# Fitting two helices to a tetratricopeptide repeat surface

The target, a tetratricopeptide repeat protein from Pseudofrankia, poses a problem of mixed chemistry. Its helices present leucines, methionines and a phenylalanine alongside amides, hydroxyls and arginines. A partner must cover the greasy side chains while leaving the polar ones access to water or hydrogen bonds. All structures and binding effects described here are computed, and none is measured.

The target sequence, possibly one domain of the protein: EARPDTFLPTLATSLNNMSLQMGRVGRRKNALAASEQAVSIQRRLAEGRPDTFLPDLAMSLNNMSVQLGGLNRWEDSLVASEEAVGVYRRLTEVQPAIFLRDLAKSLNNMSTILVKLGRDDNAKIIREELIEIEETD

The starting design, a 65-residue minibinder: MDDELLRIILRVADSTFDAAEDIADNGGSSSDDDDDDDDDDDNLYLYVKEAREAYHLLKEYLESQ

Folding the sequences together gives this model.
Amino acid sequence: EARPDTFLPTLATSLNNMSLQMGRVGRRKNALAASEQAVSIQRRLAEGRPDTFLPDLAMSLNNMSVQLGGLNRWEDSLVASEEAVGVYRRLTEVQPAIFLRDLAKSLNNMSTILVKLGRDDNAKIIREELIEIEETD
Amino acid sequence: MDDELLRIILRVADSTFDAAEDIADNGGSSSDDDDDDDDDDDNLYLYVKEAREAYHLLKEYLESQ
Repeated sequence: EARPDTFLPTLATSLNNMSLQMGRVGRRKNALAASEQAVSIQRRLAEGRPDTFLPDLAMSLNNMSVQLGGLNRWEDSLVASEEAVGVYRRLTEVQPAIFLRDLAKSLNNMSTILVKLGRDDNAKIIREELIEIEETD
Repeated sequence: MDDELLRIILRVADSTFDAAEDIADNGGSSSDDDDDDDDDDDNLYLYVKEAREAYHLLKEYLESQ
């Protein structure tokens, strides 16, 4: 039986992976469109089953942030990155052994965006958090 | 509502799939400036195939509503 909860995760994952590949070859608007569709599906899934799909949502938001940066939409990129970081902080509070590395990756992405926006003081705060994460590892 | 969001996704997905297939056919396959790129192109075809399958199931679901 084909129900949305059986095929929507596959669709979201495939769209996210297509987005990454299209971005690598410079098809930036197509990559963003695919990532936006993946995020929309993951939000719906995470509303129903957050423990299962919040990790996928955070991953898709990070990817969308990268695609927005590729189009020089740095303020929109920061918004997506901040949301991804917020989700990974929540996940790390509950399961640090599983999500701490993902949180670190998302923080590194956000610090890059902050530098692009000329917000170096904010980027420095993020990098100090990354150092603390490494020291507690 | 929820079904309306899925219908919006359905309307735009075909162009995304077509663009990805065009890239896999013309933009990334066998250009060979870098030997490692062949694996990435094969993965793109796989992702599009998986996405199209799920997309058709979504389409069938929405038509049954």

The binder contacts the target mainly through two helices. Swaps always refer to the binder, and each mutant is built on the best design so far and compared with it.

## Along the second helix

The first mutant is A54F/L58Y. Binder A54 rests on target T10 and L11, and L58 on target F7. The pair is predicted to destabilize the complex. No reliable bound structure emerges, so new contacts cannot be read. Two added rings may crowd the surface, though neither can be blamed alone.

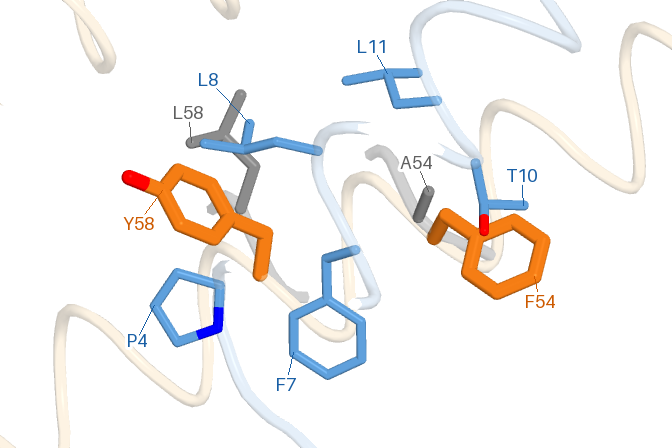
A54F/L58Y beside target F7, T10 and L11, with old side chains gray, new ones orange and target residues blue. Each close-up shows one of several predicted models, with close polar atoms joined by dashes; only those that persist from model to model count as bonds in the text.

A51T replaces an alanine that only grazes target L11, S14 and M18. Predicted binding suffers, and the binder's placement becomes uncertain. Light contact need not mean spare room: a branched, hydroxyl-bearing side chain may fit poorly here.

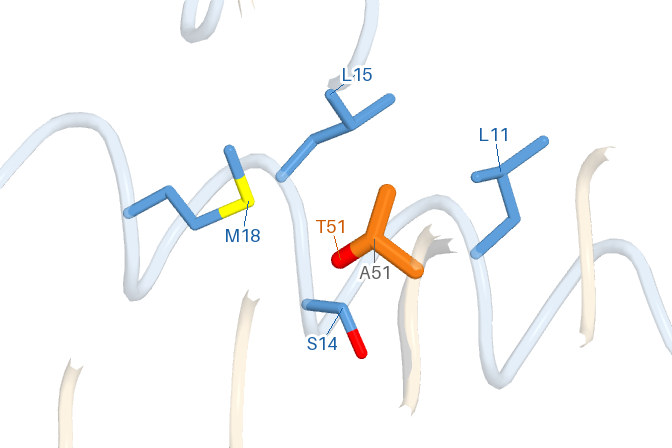
A51T near target L11, S14 and M18.

In V12L/L44Y/Y47R/E50D, V12 starts against target Q37, L44 against target M18 and Q21, and Y47 against target N17 and Q21, while E50 hydrogen-bonds to target S14. Modelled binding worsens, with no dependable arrangement of the chains. Size, charge and reach all change together, obscuring the cause.

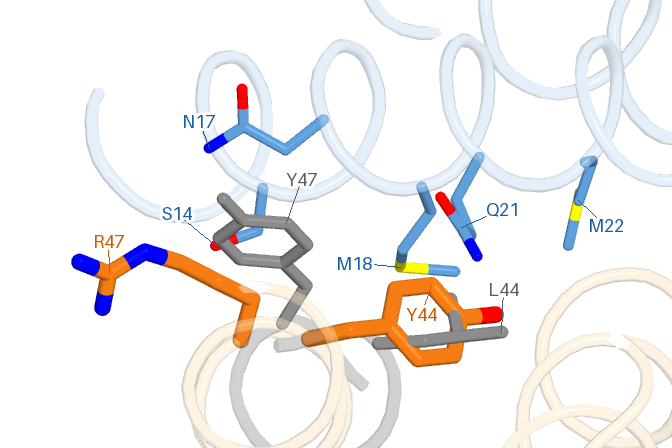
L44Y and Y47R with target N17, M18, Q21 and M22.

## The first helix and the far ends of the site

A20I/L57E alters an alanine lying on target M22 and a leucine lying on target F7. The prediction is probably a worse binder, with no settled position. Isoleucine could crowd the methionine, and glutamate is a poor substitute for leucine against an aromatic ring.

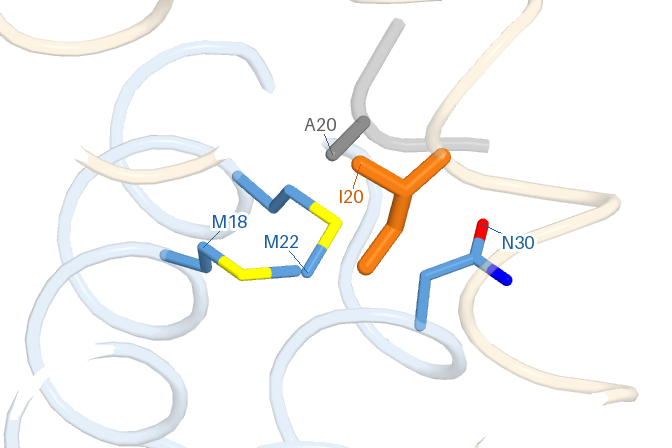
A20I, laid onto the earlier design's pose, near target M18, M22 and N30.

D2E/L6Y/F17Y/A20I includes the same isoleucine in place of the alanine at target M22. Binder D2 forms a backbone hydrogen bond with target R44, L6 touches target L8 and R44, and F17 meets target M18. The computed complex is destabilized and its geometry unresolved. All four swaps add bulk, but their effects cannot be separated.

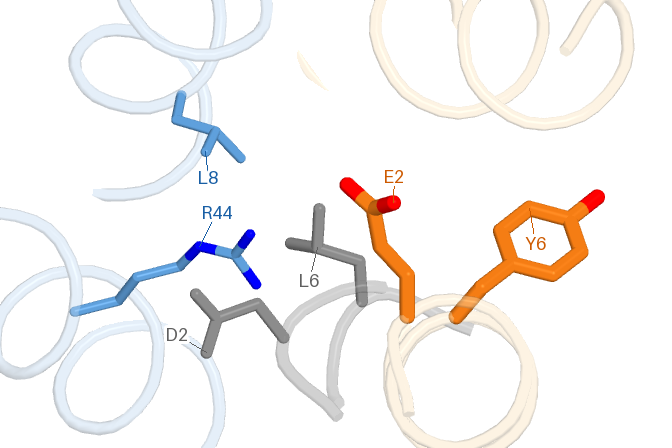
D2E and L6Y, laid onto the earlier design's pose, beside target L8 and R44.

## The patch around target M18 and Q21

L6Y/D40W/L44Q/Y47L changes the leucine at target L8 and R44, an aspartate salt-bridged to target R24, and both residues lying on target Q21. Binding is expected to suffer, and no convincing complex appears. One possible cost is placing polar glutamine against target M18.

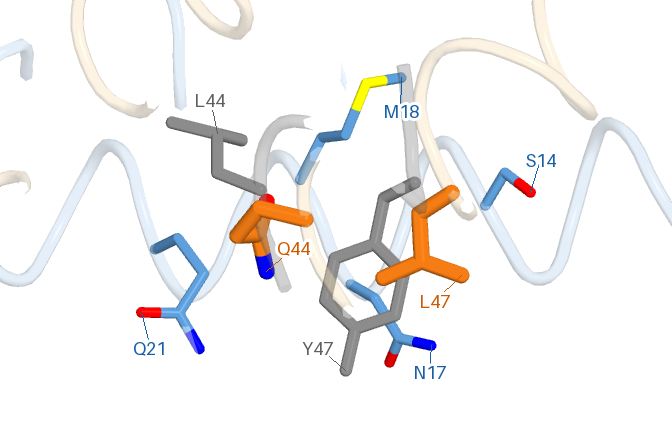
L44Q and Y47L with target N17, M18 and Q21.

L44S changes only the leucine covering target M18 and Q21. Predicted binding worsens, again without a trustworthy structure. Serine is probably too short and polar to cover the methionine. Together with the tyrosine and glutamine mutants, this suggests that leucine's shape matters as well as its greasiness.

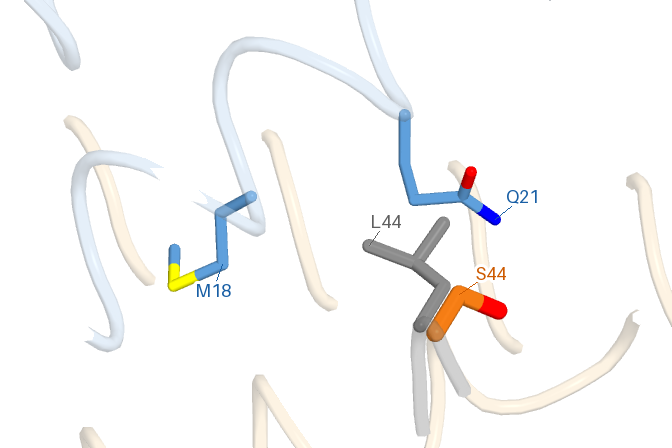
L44S beside target M18 and Q21.

I23Y/Y47T replaces the isoleucine on target M22 and R27 and the ring on target N17 and Q21. This is probably a weaker binder in the model, which cannot place it securely. Threonine lacks a ring's broad face, although the added bulk at position 23 could equally be responsible.

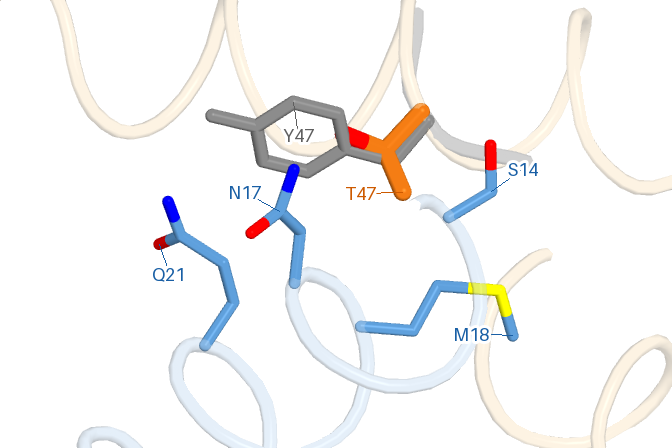
Y47T near target N17, M18 and Q21.

## The flanks at target M22 and F7

A20K lengthens the alanine against target M22. It is predicted to destabilize the complex, leaving the binding mode undefined. Lysine brings both bulk and charge, and since the isoleucine mutants also fare worse, limited space is the simpler inference.

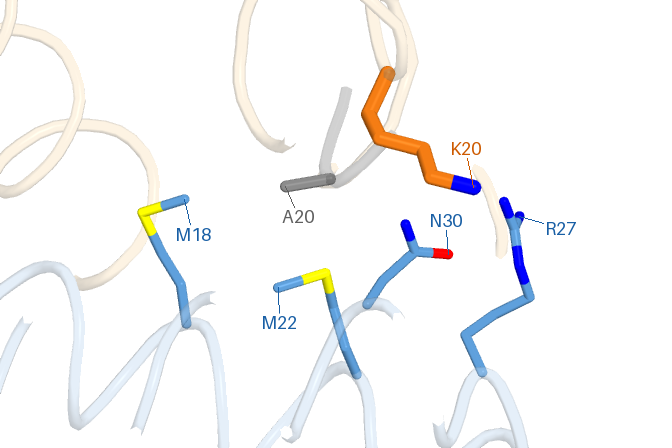
A20K, laid onto the earlier design's pose, near target M18, M22, R27 and N30.

D2Q/A20W changes that alanine along with the residue whose backbone bonds to target R44. Modelled binding suffers, and no clear fit is found. Tryptophan is consistent with crowding at position 20, though the glutamine may contribute.

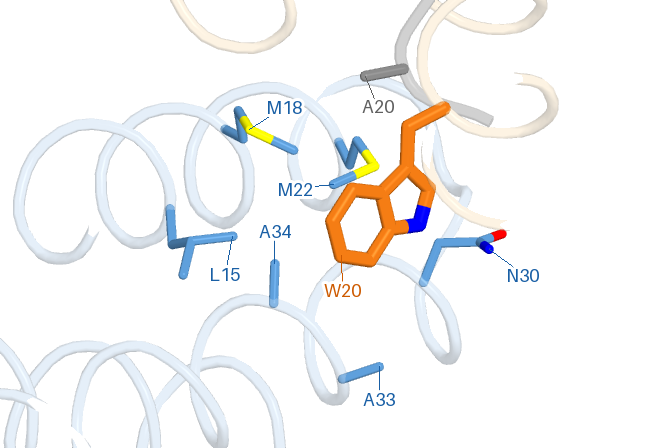
A20W among target M18, M22, N30 and A34.

L58W replaces a leucine resting on target F7. Computed binding worsens, and the chains find no reliable arrangement. A neighboring phenylalanine does not guarantee aromatic stacking: as with the earlier tyrosine, a large rigid ring may not fit where leucine does.

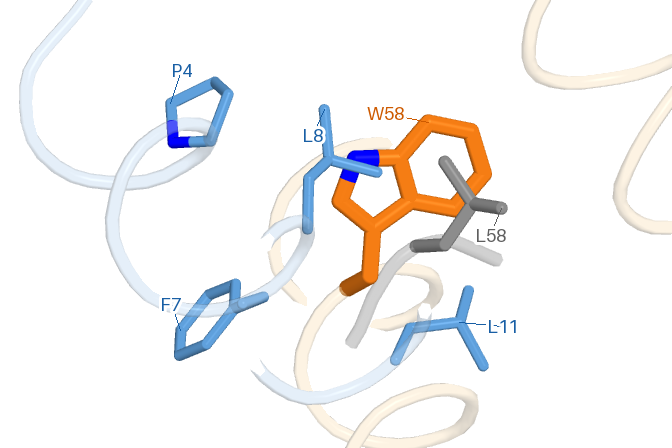
L58W with target P4, F7, L8 and L11.

D22S/L44V/E50Q/A51N covers a faint contact with target R27, the leucine on target M18 and Q21, the hydrogen bond to target S14, and the alanine skimming target L11, S14 and M18. The prediction is probably a worse binder, of uncertain placement. Shortening L44 and enlarging A51 both echo earlier single swaps, making them plausible causes.

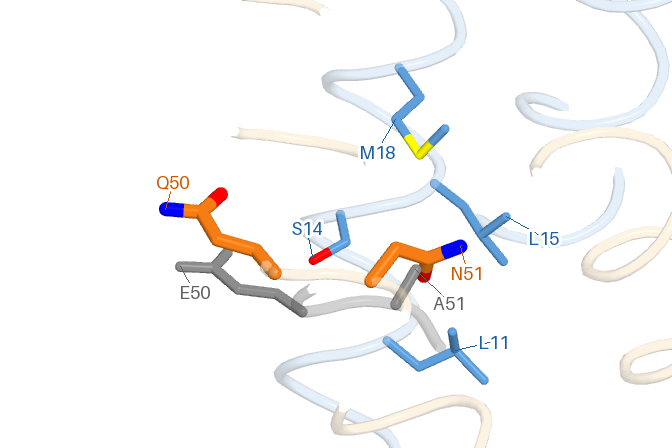
E50Q and A51N near target L11, S14 and M18.

## The arginine rims

A24L/D40A pairs an alanine that has no steady target contact with the aspartate salt-bridged to target R24. The swaps are predicted to stabilize the complex, and both are carried forward.

L24 also makes no steady contact with the target, A40 only brushes target Q21, and binder L6 loses contact with target R44. These contacts do not explain the gain. Alanine favors a helix more than aspartate does and removes one charge from a very acidic stretch, while leucine might support the binder's own fold. Either swap could be responsible, but the salt bridge from position 40 appears dispensable.

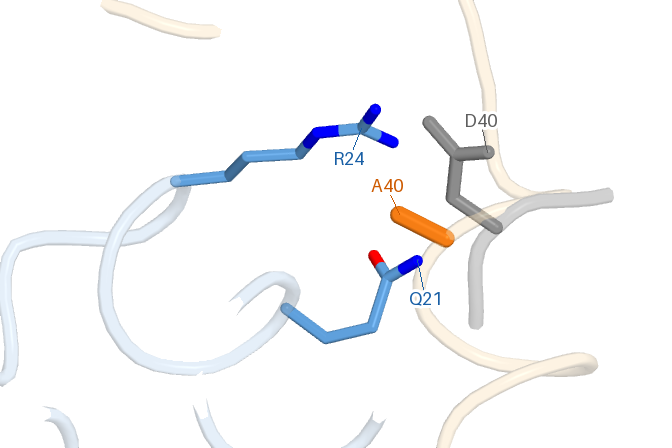
D40A beside target Q21 and R24.

M1H/I23L changes the methionine lying on target L8, R44 and L45 and the isoleucine on target M22, V25 and R27. Predicted binding suffers. L23 keeps the same partners, whereas H1 has no steady ones. Losing methionine's flexible, nonpolar cover is the likelier cause, although neither swap is tested alone.

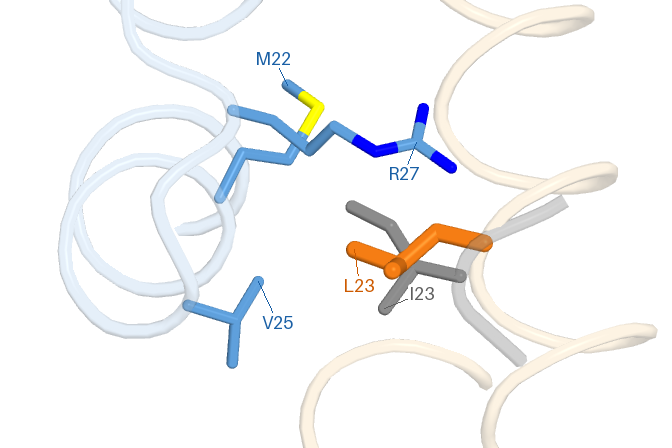
I23L with target M22, V25 and R27.

## The middle of the interface

A13V enlarges an alanine that scarcely reaches target Q37. Predicted binding improves by a large margin, and the swap is kept.

V13 now nestles against target L15. Binder T16 also gains contact with that leucine, N43 with target Q21 and A54 with target T10, while Y61 loses contact with target F7. Valine's two extra methyl groups probably fill a hydrophobic gap and adjust how both helices sit. Binder A51 also made only faint contact, yet a similar enlargement there had the opposite predicted effect, so both the neighbors and the new side chain's polarity need consideration.

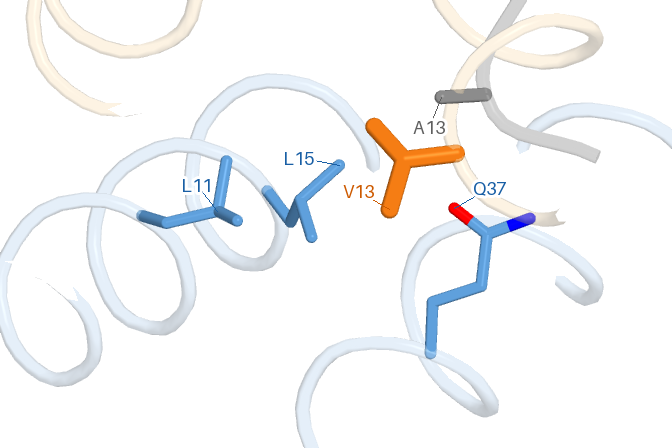
A13V with target L11, L15 and Q37.

In L5F/Y45A/Y47F/V48T, L5 initially touches target R44, Y45 has no steady target contact, Y47 lies on target N17 and Q21, and V48 on target M18. The model indicates probably a better binder, and all four swaps are retained.

F5 reaches target I41 as well as R44. F47 and T48 keep their predecessors' partners, and A45 still has no steady contact. Binder T16 gains target M18, L44 gains target M22 and Y61 regains target F7, while L58 loses target P4 and L8. Wider coverage by F5 is a plausible contribution, but no swap is isolated. At position 47, the ring appears sufficient without its hydroxyl.

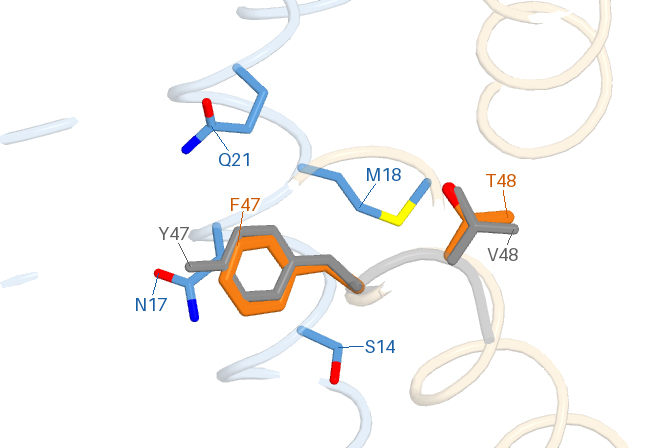
Y47F and V48T near target N17, M18 and Q21.

E50Q, on its own, neutralizes the glutamate hydrogen-bonded to target S14. The predicted stability of the complex is about unchanged, and the swap is not adopted. Q50 only skims target T10 and S14, while binder V13 gains contact with target Q37. The hydrogen bond may be worth little, perhaps because water can replace it.

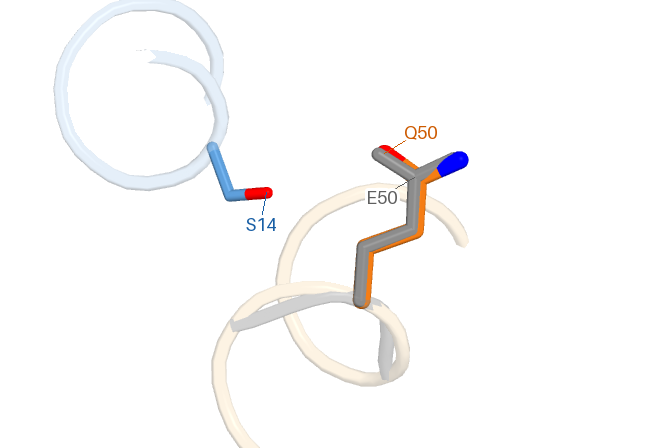
E50Q beside target S14.

## What the surface asks of a binder

The overall best design carries L5F/A13V/A24L/D40A/Y45A/Y47F/V48T. It is predicted to bind far better than the start, with a confidently modelled interface.

Its sequence: MDDEFLRIILRVVDSTFDAAEDILDNGGSSSDDDDDDDDADDNLALFTKEAREAYHLLKEYLESQ

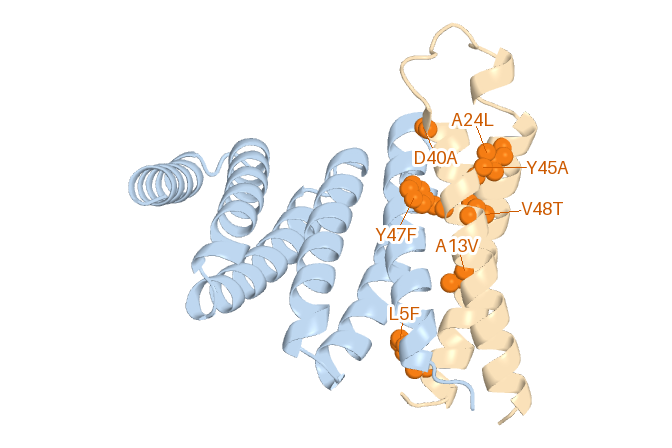
The final complex, with the target pale blue, the binder pale orange and side chains that differ from the start as orange spheres.

The predictions favor closely fitted nonpolar side chains at the center. The best supported are valine at binder position 13, against target L15, and leucine at 44, across target M18, Q21 and M22. A ring at 47 appears to suit target N17 and Q21. At the ends, binder M1 and F5 cover the patch around target R44, I23 meets target M22 and V25, and L57, L58 and Y61 surround target F7.

Polar contacts accompany this packing. Binder T16 hydrogen-bonds to target Q37, and binder D22 and D39 form salt bridges with target R27 and R24, respectively, though the value of these bonds is not tested separately. Position 50 tolerates either glutamate or glutamine.

The predictions argue against enlarging the alanines at 20 and 51, shrinking leucine 44 or making it polar, and placing a bulky ring at 58. They favor added size where a nonpolar group can reach an uncovered hydrophobic neighbor without crowding the helices.